# Minibinder design against an aryl-sulfate sulfotransferase

The target is an aryl-sulfate sulfotransferase from Alphaproteobacteria, possibly just one domain of it. Its site combines an exposed strand with neighbouring helices and loops.

Target sequence: METAALAPVLDRRPIKRSVTIAGHATSISLEPMFWQGLQALAQEQGRSLASLVAAIDRIRGDNGLPSAIRQVLYARASERSEKRFSALSPIEPGSPPDH

Starting minibinder, 83 residues: SKKKREKIERNAEFLIEIAKEAVKNKNIMSIDPDKMSITYDDGGKIIFGDDDDDEDDIIEAYKEAIKIAKEKGLDEIYNLLTS

Backbone model:
């Protein structure tokens, strides 16, 4: 892959926003794609974005909070992609699958 | 400037996405553009601007979000933002 093909992935700078739950405020800098991913995940779980961030904060251990968020969202994206590949790649004797 | 307008649009888009959450999940108690804050029913809060934004730009982002909601026919979001 040529370097120019990577540019669209890196076209937005991180956005810093503050999140507060139970009186504990923290600032989080995340690229727009991760803010969008957090919002989507919060909606899927029927919870506030702030509540989702607080849940990740509680389980992050030694990870910084932005790092923990990115890992959760990456793992979610990877899992969904893996399920799609598994669904598309059954192998039958005598014939390779094709689309 | 172009850079200032891009930030205003980015904040407006974020506010639209948060308002969609409010409509779908019924979990936002208030939106305060002067404090750049959204307060959830569970007591959580998120600031939808950042340290670089001044109050006038945040108010403009809020107005832009209302305009987007009207133009796109997002009636419930429009009602939330204009209530």
């Amino acid at each position: 892959m040529e370097t120019a093909a990577l540019a669209p992935v890196l076209d937005r700078r991180p956005i810093k926003r503050s999140v507060t739950i139970a009186g504990h405020a923290t600032s989080i800098s995340l690229e727009p794609m991760f803010w969008q991913g957090l919002q989507a995940l919060a909606q899927e779980q029927g919870r506030s974005l702030a509540s989702l961030v607080a849940a990740i904060d509680r389980i992050r251990g030694d990870n910084g909070l932005p790092s923990a968020i990115r890992q959760v969202l990456y793992a979610r994206a990877s899992e969904r992609s893996e399920k799609r590949f598994s669904a598309l790649s059954p192998i039958e004797p005598g014939s390779p699958p094709d689309h | 400037s172009k850079k200032k307008r891009e930030k205003i649009e980015r904040n407006a888009e974020f506010l639209i996405e948060i308002a969609k959450e409010a409509v779908k999940n019924k979990n936002i108690m208030s939106i305060d553009p002067d404090k750049m804050s959204i307060t959830y029913d569970d007591g959580g809060k998120i600031i939808f601007g950042d340290d670089d934004d001044d109050e006038d730009d945040i108010i403009e982002a809020y107005k832009e979000a209302i305009k987007i909601a009207k133009e796109k026919g997002l009636d419930e979001i429009y009602n939330l933002l204009t209530s």

Every structure and binding outcome here comes from computation, and none is measured. Each trial mutates the incumbent, the best binder so far, and is compared with it.

## Trial 1: K24E and K45I

Binder Lys24, in helix 1, grazes target Gln43, while Lys45, in strand 3, pairs backbones with target Thr20. Given K24E and K45I, predicted binding drops. No reliable pose emerges, and neither mutation can be singled out.

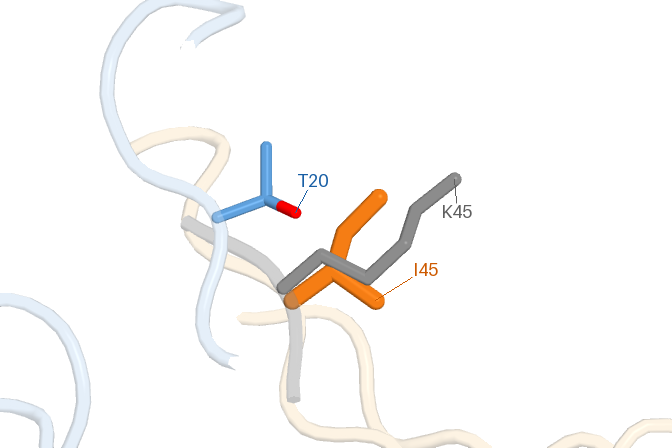
K45I near target Thr20, with the old side chain gray, the new one orange and target residues blue. These views use one predicted model apiece and draw its polar contacts as dashes; only those that persist from model to model count as bonds in the text.

## Trial 2: F14Q and E21H

In binder helix 1, Phe14 rests against target Arg17 and Leu49. Binder Glu21 contacts target Gln43 and hydrogen-bonds to Gln39 and the Leu49 backbone. For predicted binding, the pair is detrimental. The binder's placement becomes uncertain, perhaps because glutamine cannot replace the ring's nonpolar surface.

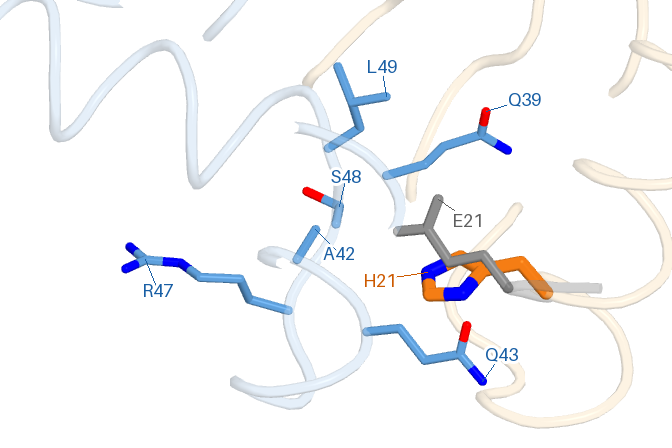
E21H among target Gln39, Gln43 and Leu49.

## Trial 3: Y40T and I47V

Binder Tyr40, in strand 2, covers target Ser48 and Ala50. Binder Ile47, in strand 3, lies against target Ser18 and pairs with its backbone. With Y40T and I47V, the binder is expected to grip worse. It finds no convincing pose, possibly because both smaller side chains bury less surface.

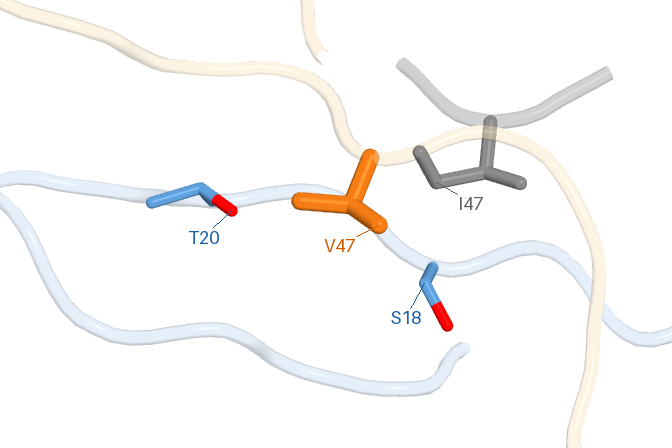
I47V beside target Ser18 and Thr20.

## Trial 4: N11W and K45E

Binder Asn11, in helix 1, hydrogen-bonds to target Arg17, and binder Lys45 pairs with target Thr20. These mutations read as a predicted loss for binding. The complex is poorly defined; one possible cause is that tryptophan lacks an oxygen to accept arginine's hydrogen bond.

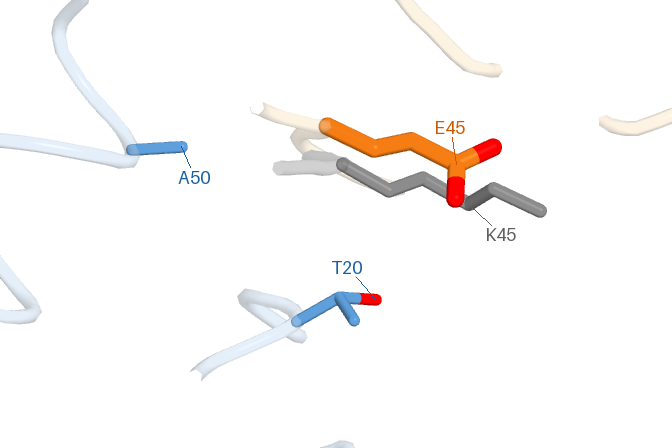
K45E near target Thr20 and Ala50.

## Trial 5: E17R and I46M

Binder Glu17, in helix 1, bonds through its backbone to target Gln39, while Ile46, in strand 3, nestles against target Val19 and Leu49. Given E17R and I46M, modelled binding falls. There is no dependable pose, though flexible methionine may suit this strand less than a beta-branched residue.

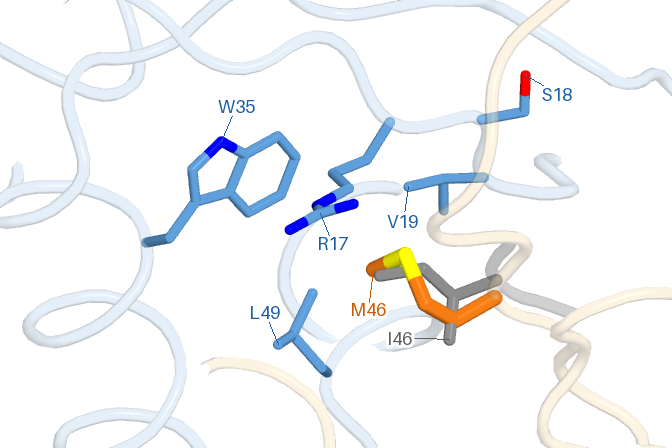
I46M near target Val19, Trp35 and Leu49.

## Trial 6: K20R and E21D

Binder Lys20, in helix 1, brushes target Gln43, and binder Glu21 links target Gln39 and Leu49. For computed binding, K20R with E21D is harmful. The arrangement is unresolved. Aspartate may keep the cost of burying a charge without reaching glutamate's partners.

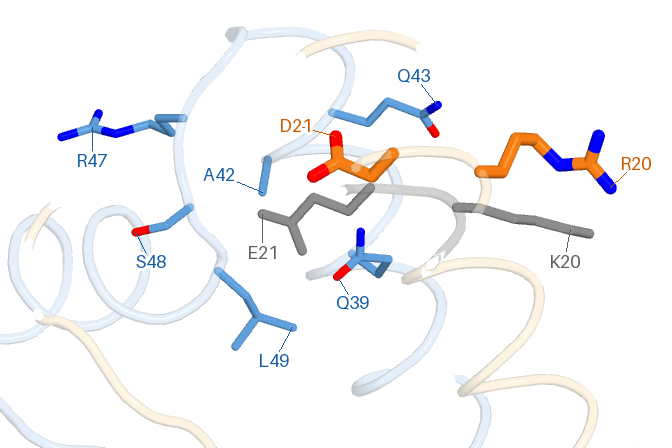
E21D and K20R near target Gln39, Gln43 and Leu49.

## Trial 7: E21W and K45R

Binder Glu21 hydrogen-bonds to target Gln39 and Leu49, and binder Lys45 to the target's Thr20 backbone. With E21W and K45R, the predicted grip weakens. No trustworthy pose results; tryptophan may be too bulky for this spot.

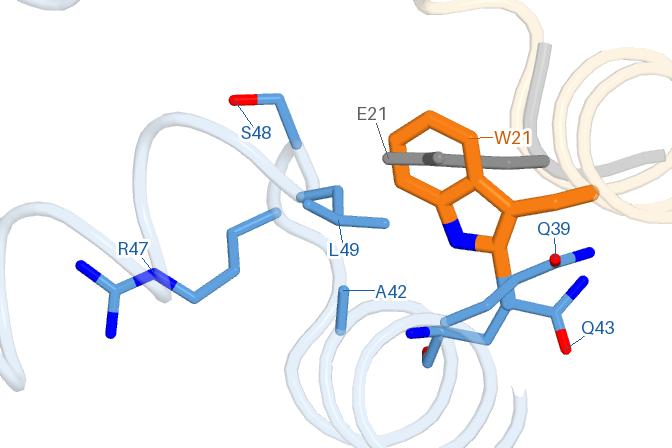
E21W among target Gln39, Gln43 and Leu49.

## Trial 8: I18F and D42I

Binder Ile18, in helix 1, skims target Gln39 and Leu49, while binder loop residue Asp42 hydrogen-bonds to target Ser48. The pair amounts to a loss for modelled binding. Docking is uncertain, but isoleucine cannot make that side-chain bond, and phenylalanine may crowd the helix face.

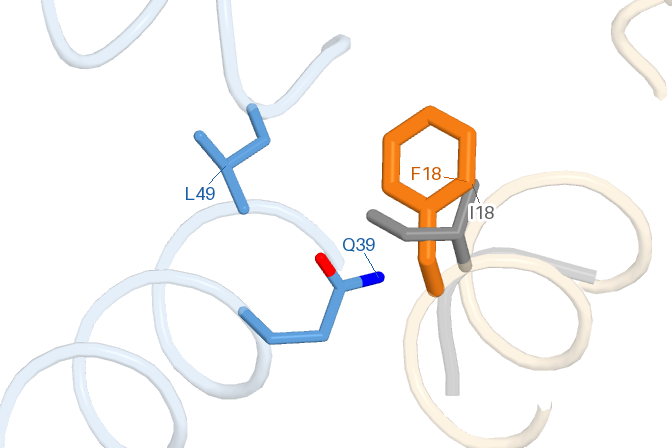
I18F laid onto the earlier design's pose, near target Gln39 and Leu49.

## Trial 9: K20R and F48E

Binder Lys20 and loop residue Phe48 make glancing contact with target Gln43 and Arg17, respectively. Given K20R and F48E, binding is predicted to drop. No clear pose forms, and such faint contacts do not explain why. The starting design remains the incumbent.

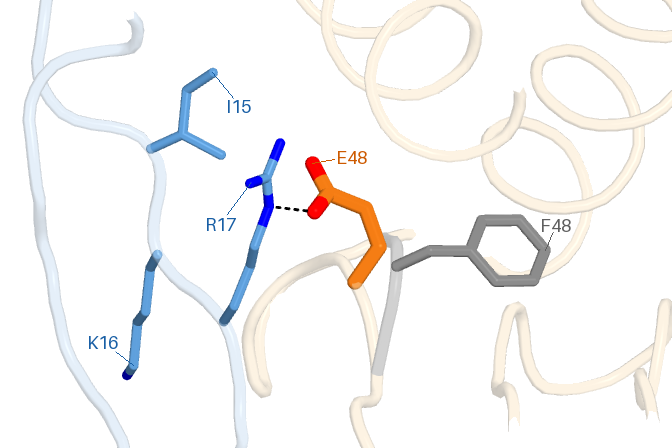
F48E near target Ile15, Lys16 and Arg17.

## Trial 10: E21N and F48I

Binder Glu21 bonds to target Gln39 and the Leu49 backbone, while binder Phe48 just reaches target Arg17. For predicted binding, E21N with F48I is beneficial, and both enter the incumbent.

Binder Asn21 keeps the contact with target Gln43 and now hydrogen-bonds to the Arg47 backbone. Binder Ile48 still only grazes target Arg17. A short, neutral amide, able to donate as well as accept hydrogen bonds, plausibly suits this target loop, although neither mutation is tested alone.

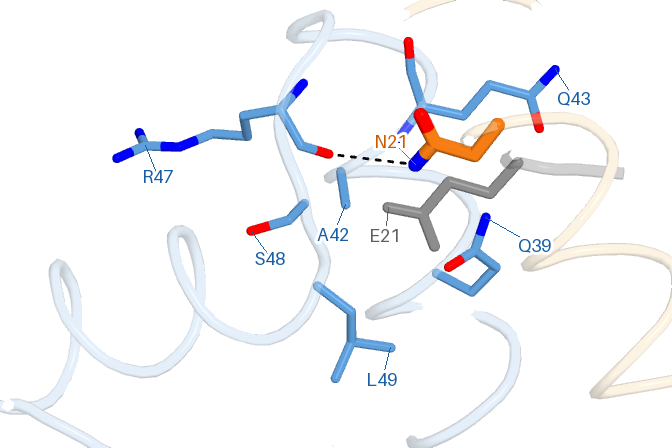
E21N among target Gln39, Gln43, Arg47 and Leu49.

## Trial 11: E17S and K20E

Binder Glu17 offers its backbone to target Gln39, and binder Lys20 now has no lasting target contact. With E17S and K20E, the modelled grip is about the same, so the incumbent stays. Binder Ser17 retains the backbone bond and Glu20 remains unengaged, suggesting that neither original side chain contributes much.

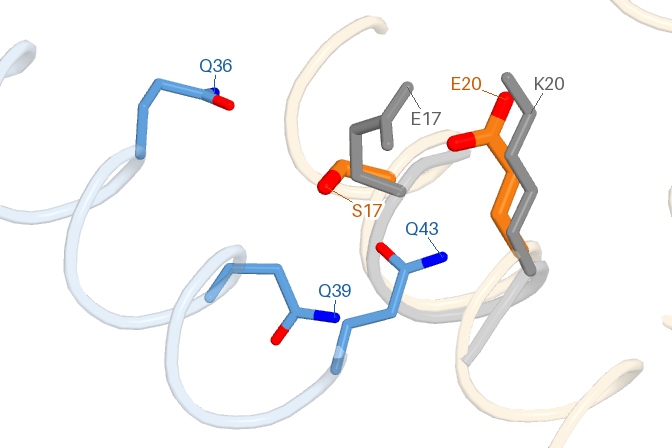
E17S and K20E near target Gln36, Gln39 and Gln43.

## Trial 12: N27I and D32N

Binder loop residue Asn27 lightly meets target Arg47 and Ser48; Asp32, in binder strand 1, has no persistent target partner. Together the mutations are a large predicted gain for binding, and both carry forward.

Binder Ile27 settles against target Arg47 and Ser48, while Asn32 stays out of the interface. Binder Lys24 now leans on target Gln43, Asn25 bonds to that residue's backbone, and Ile46 reaches target Ala50, though Asp42 loses its bond to target Ser48. Nonpolar packing at position 27 is the likelier cause, but removing a charge at 32 may also help.

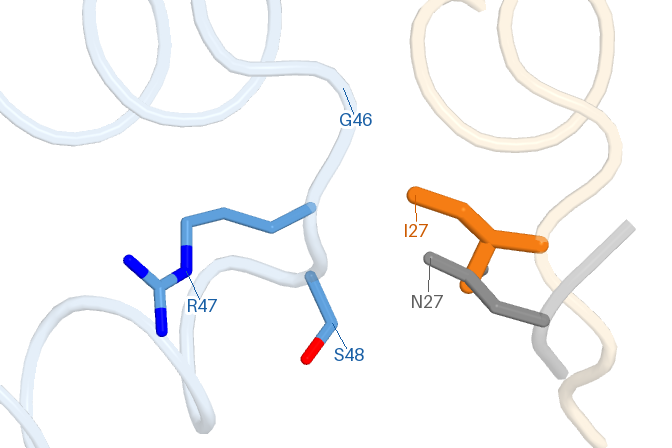
N27I beside target Gly46, Arg47 and Ser48.

## Trial 13: R10Y and I18D

In binder helix 1, Arg10 lies against target Ile15 and Pro32, and Ile18 against target Gln39. Given R10Y and I18D, computed binding rises, making this the incumbent.

Binder Tyr10 rests on target Pro32, while Asp18 only brushes target Gln39 and Leu49. Binder Phe14 gains a backbone hydrogen bond to target Gln39, and Asp42 regains its bond to target Ser48. Aromatic rings pack well against proline, and shedding positive charge near target Arg12 may help, but the mutations' effects cannot be separated.

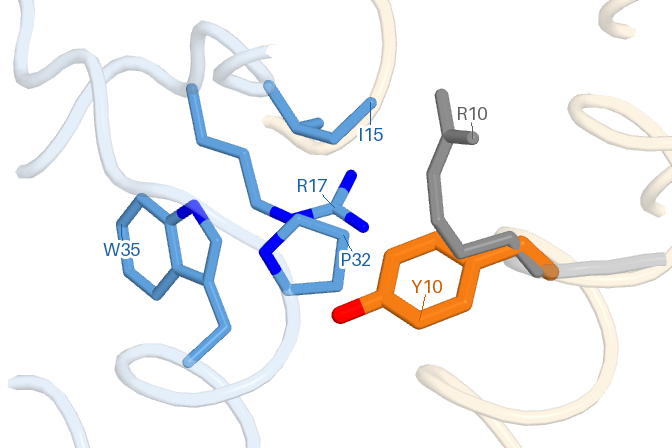
R10Y near target Ile15, Arg17, Pro32 and Trp35.

## Trial 14: E6D and I46T

Binder Glu6, in helix 1, grazes target Arg12, and binder Ile46 contacts target Val19, Leu49 and Ala50. For predicted binding, the pair is neutral, and neither is kept.

Binder Asp6 has no stable target contact. Of its packing partners, binder Thr46 keeps only target Ala50, but it hydrogen-bonds to the Ser18 backbone. Among other shifts, binder Gly49 pairs with target Ser18 and binder Tyr10 leaves target Pro32. New hydrogen bonds may offset lost packing.

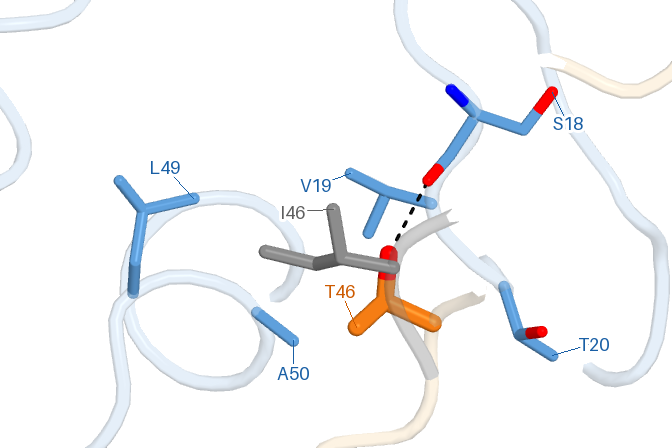
I46T among target Ser18, Val19, Leu49 and Ala50.

## Trial 15: Y10L and I48K

Binder Tyr10 sits on target Pro32, and the backbone of binder Ile48 now bonds to target Arg17. With Y10L and I48K, the binder is predicted to grip far worse, and the incumbent stands.

Both new residues make only marginal contact, and binder Ile46 and Ile47 lose their packing against target Val19 and Ser18. Losing the ring, placing lysine near positively charged target Arg17, or both may loosen the interface.

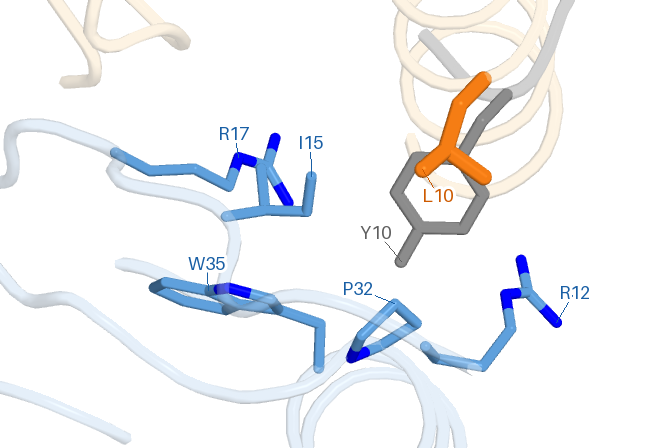
Y10L near target Arg12, Ile15 and Pro32.

## Trial 16: N21Q and N25R

Binder Asn21 touches target Gln43 and bonds to the Arg47 backbone. Binder Asn25, also in helix 1, bonds to the target's Gln43 backbone and lies against Gly46. The pair comes out as a large loss for predicted binding and is discarded.

Binder Gln21 and Arg25 keep the packing but lose those hydrogen bonds, and Lys24 slips off target Gln43. The longer side chains probably misplace their polar groups so close to the target backbone.

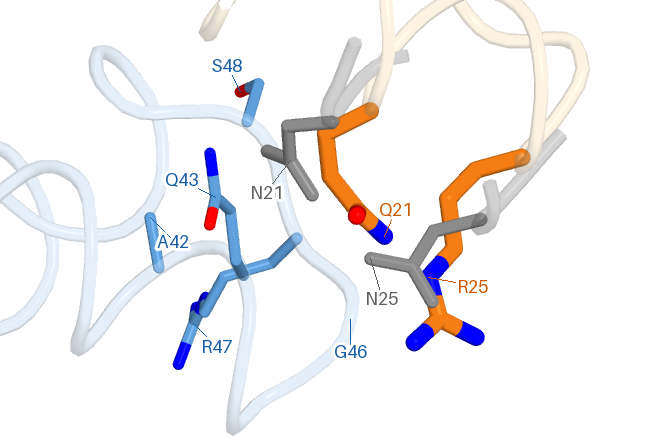
N21Q and N25R near target Gln43, Gly46 and Arg47.

## The best design

The trial 13 design is best overall, with far better predicted binding than the start and a confidently modelled interface. It carries R10Y, I18D, E21N, N27I, D32N and F48I.

Final sequence: SKKKREKIEYNAEFLIEDAKNAVKNKIIMSINPDKMSITYDDGGKIIIGDDDDDEDDIIEAYKEAIKIAKEKGLDEIYNLLTS

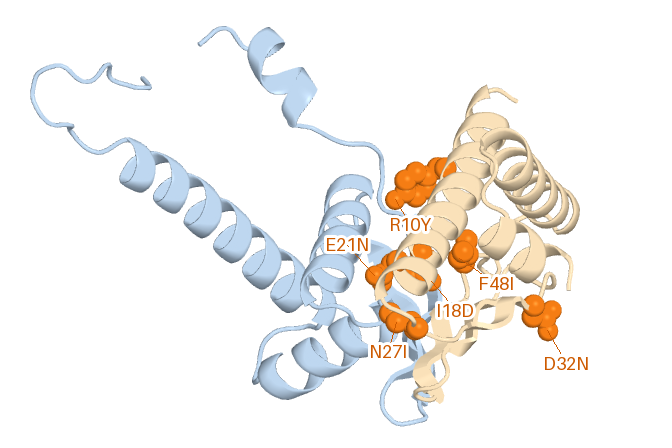
The final complex, with the target pale blue, the binder pale orange and side chains that differ from the start as orange spheres.

## What this target wants

Because mutations come in pairs, preferences at single positions are inferences. Along target Gln43 to Ser48, the predictions favor short amides at binder positions 21 and 25 and a branched nonpolar residue at 27. They favor aromatic rings at binder 10, against target Pro32; at 14, against target Arg17, Trp35, Gln39 and Leu49; and at 40, over target Ser48 and Ala50.

Binder residues 45 to 47 pair with the target strand, with isoleucine or threonine serving at 46. Hydrogen-bond acceptors at binder 11 and 42 meet target Arg17 and Ser48, and binder Asp52 forms a salt bridge with target Lys16.

In the binder, the predictions argue against longer or charged side chains at 21 and 25, either charge at 48, and removing the interface rings. Every variant replacing binder Lys45 also fares worse, which its backbone contact does not explain.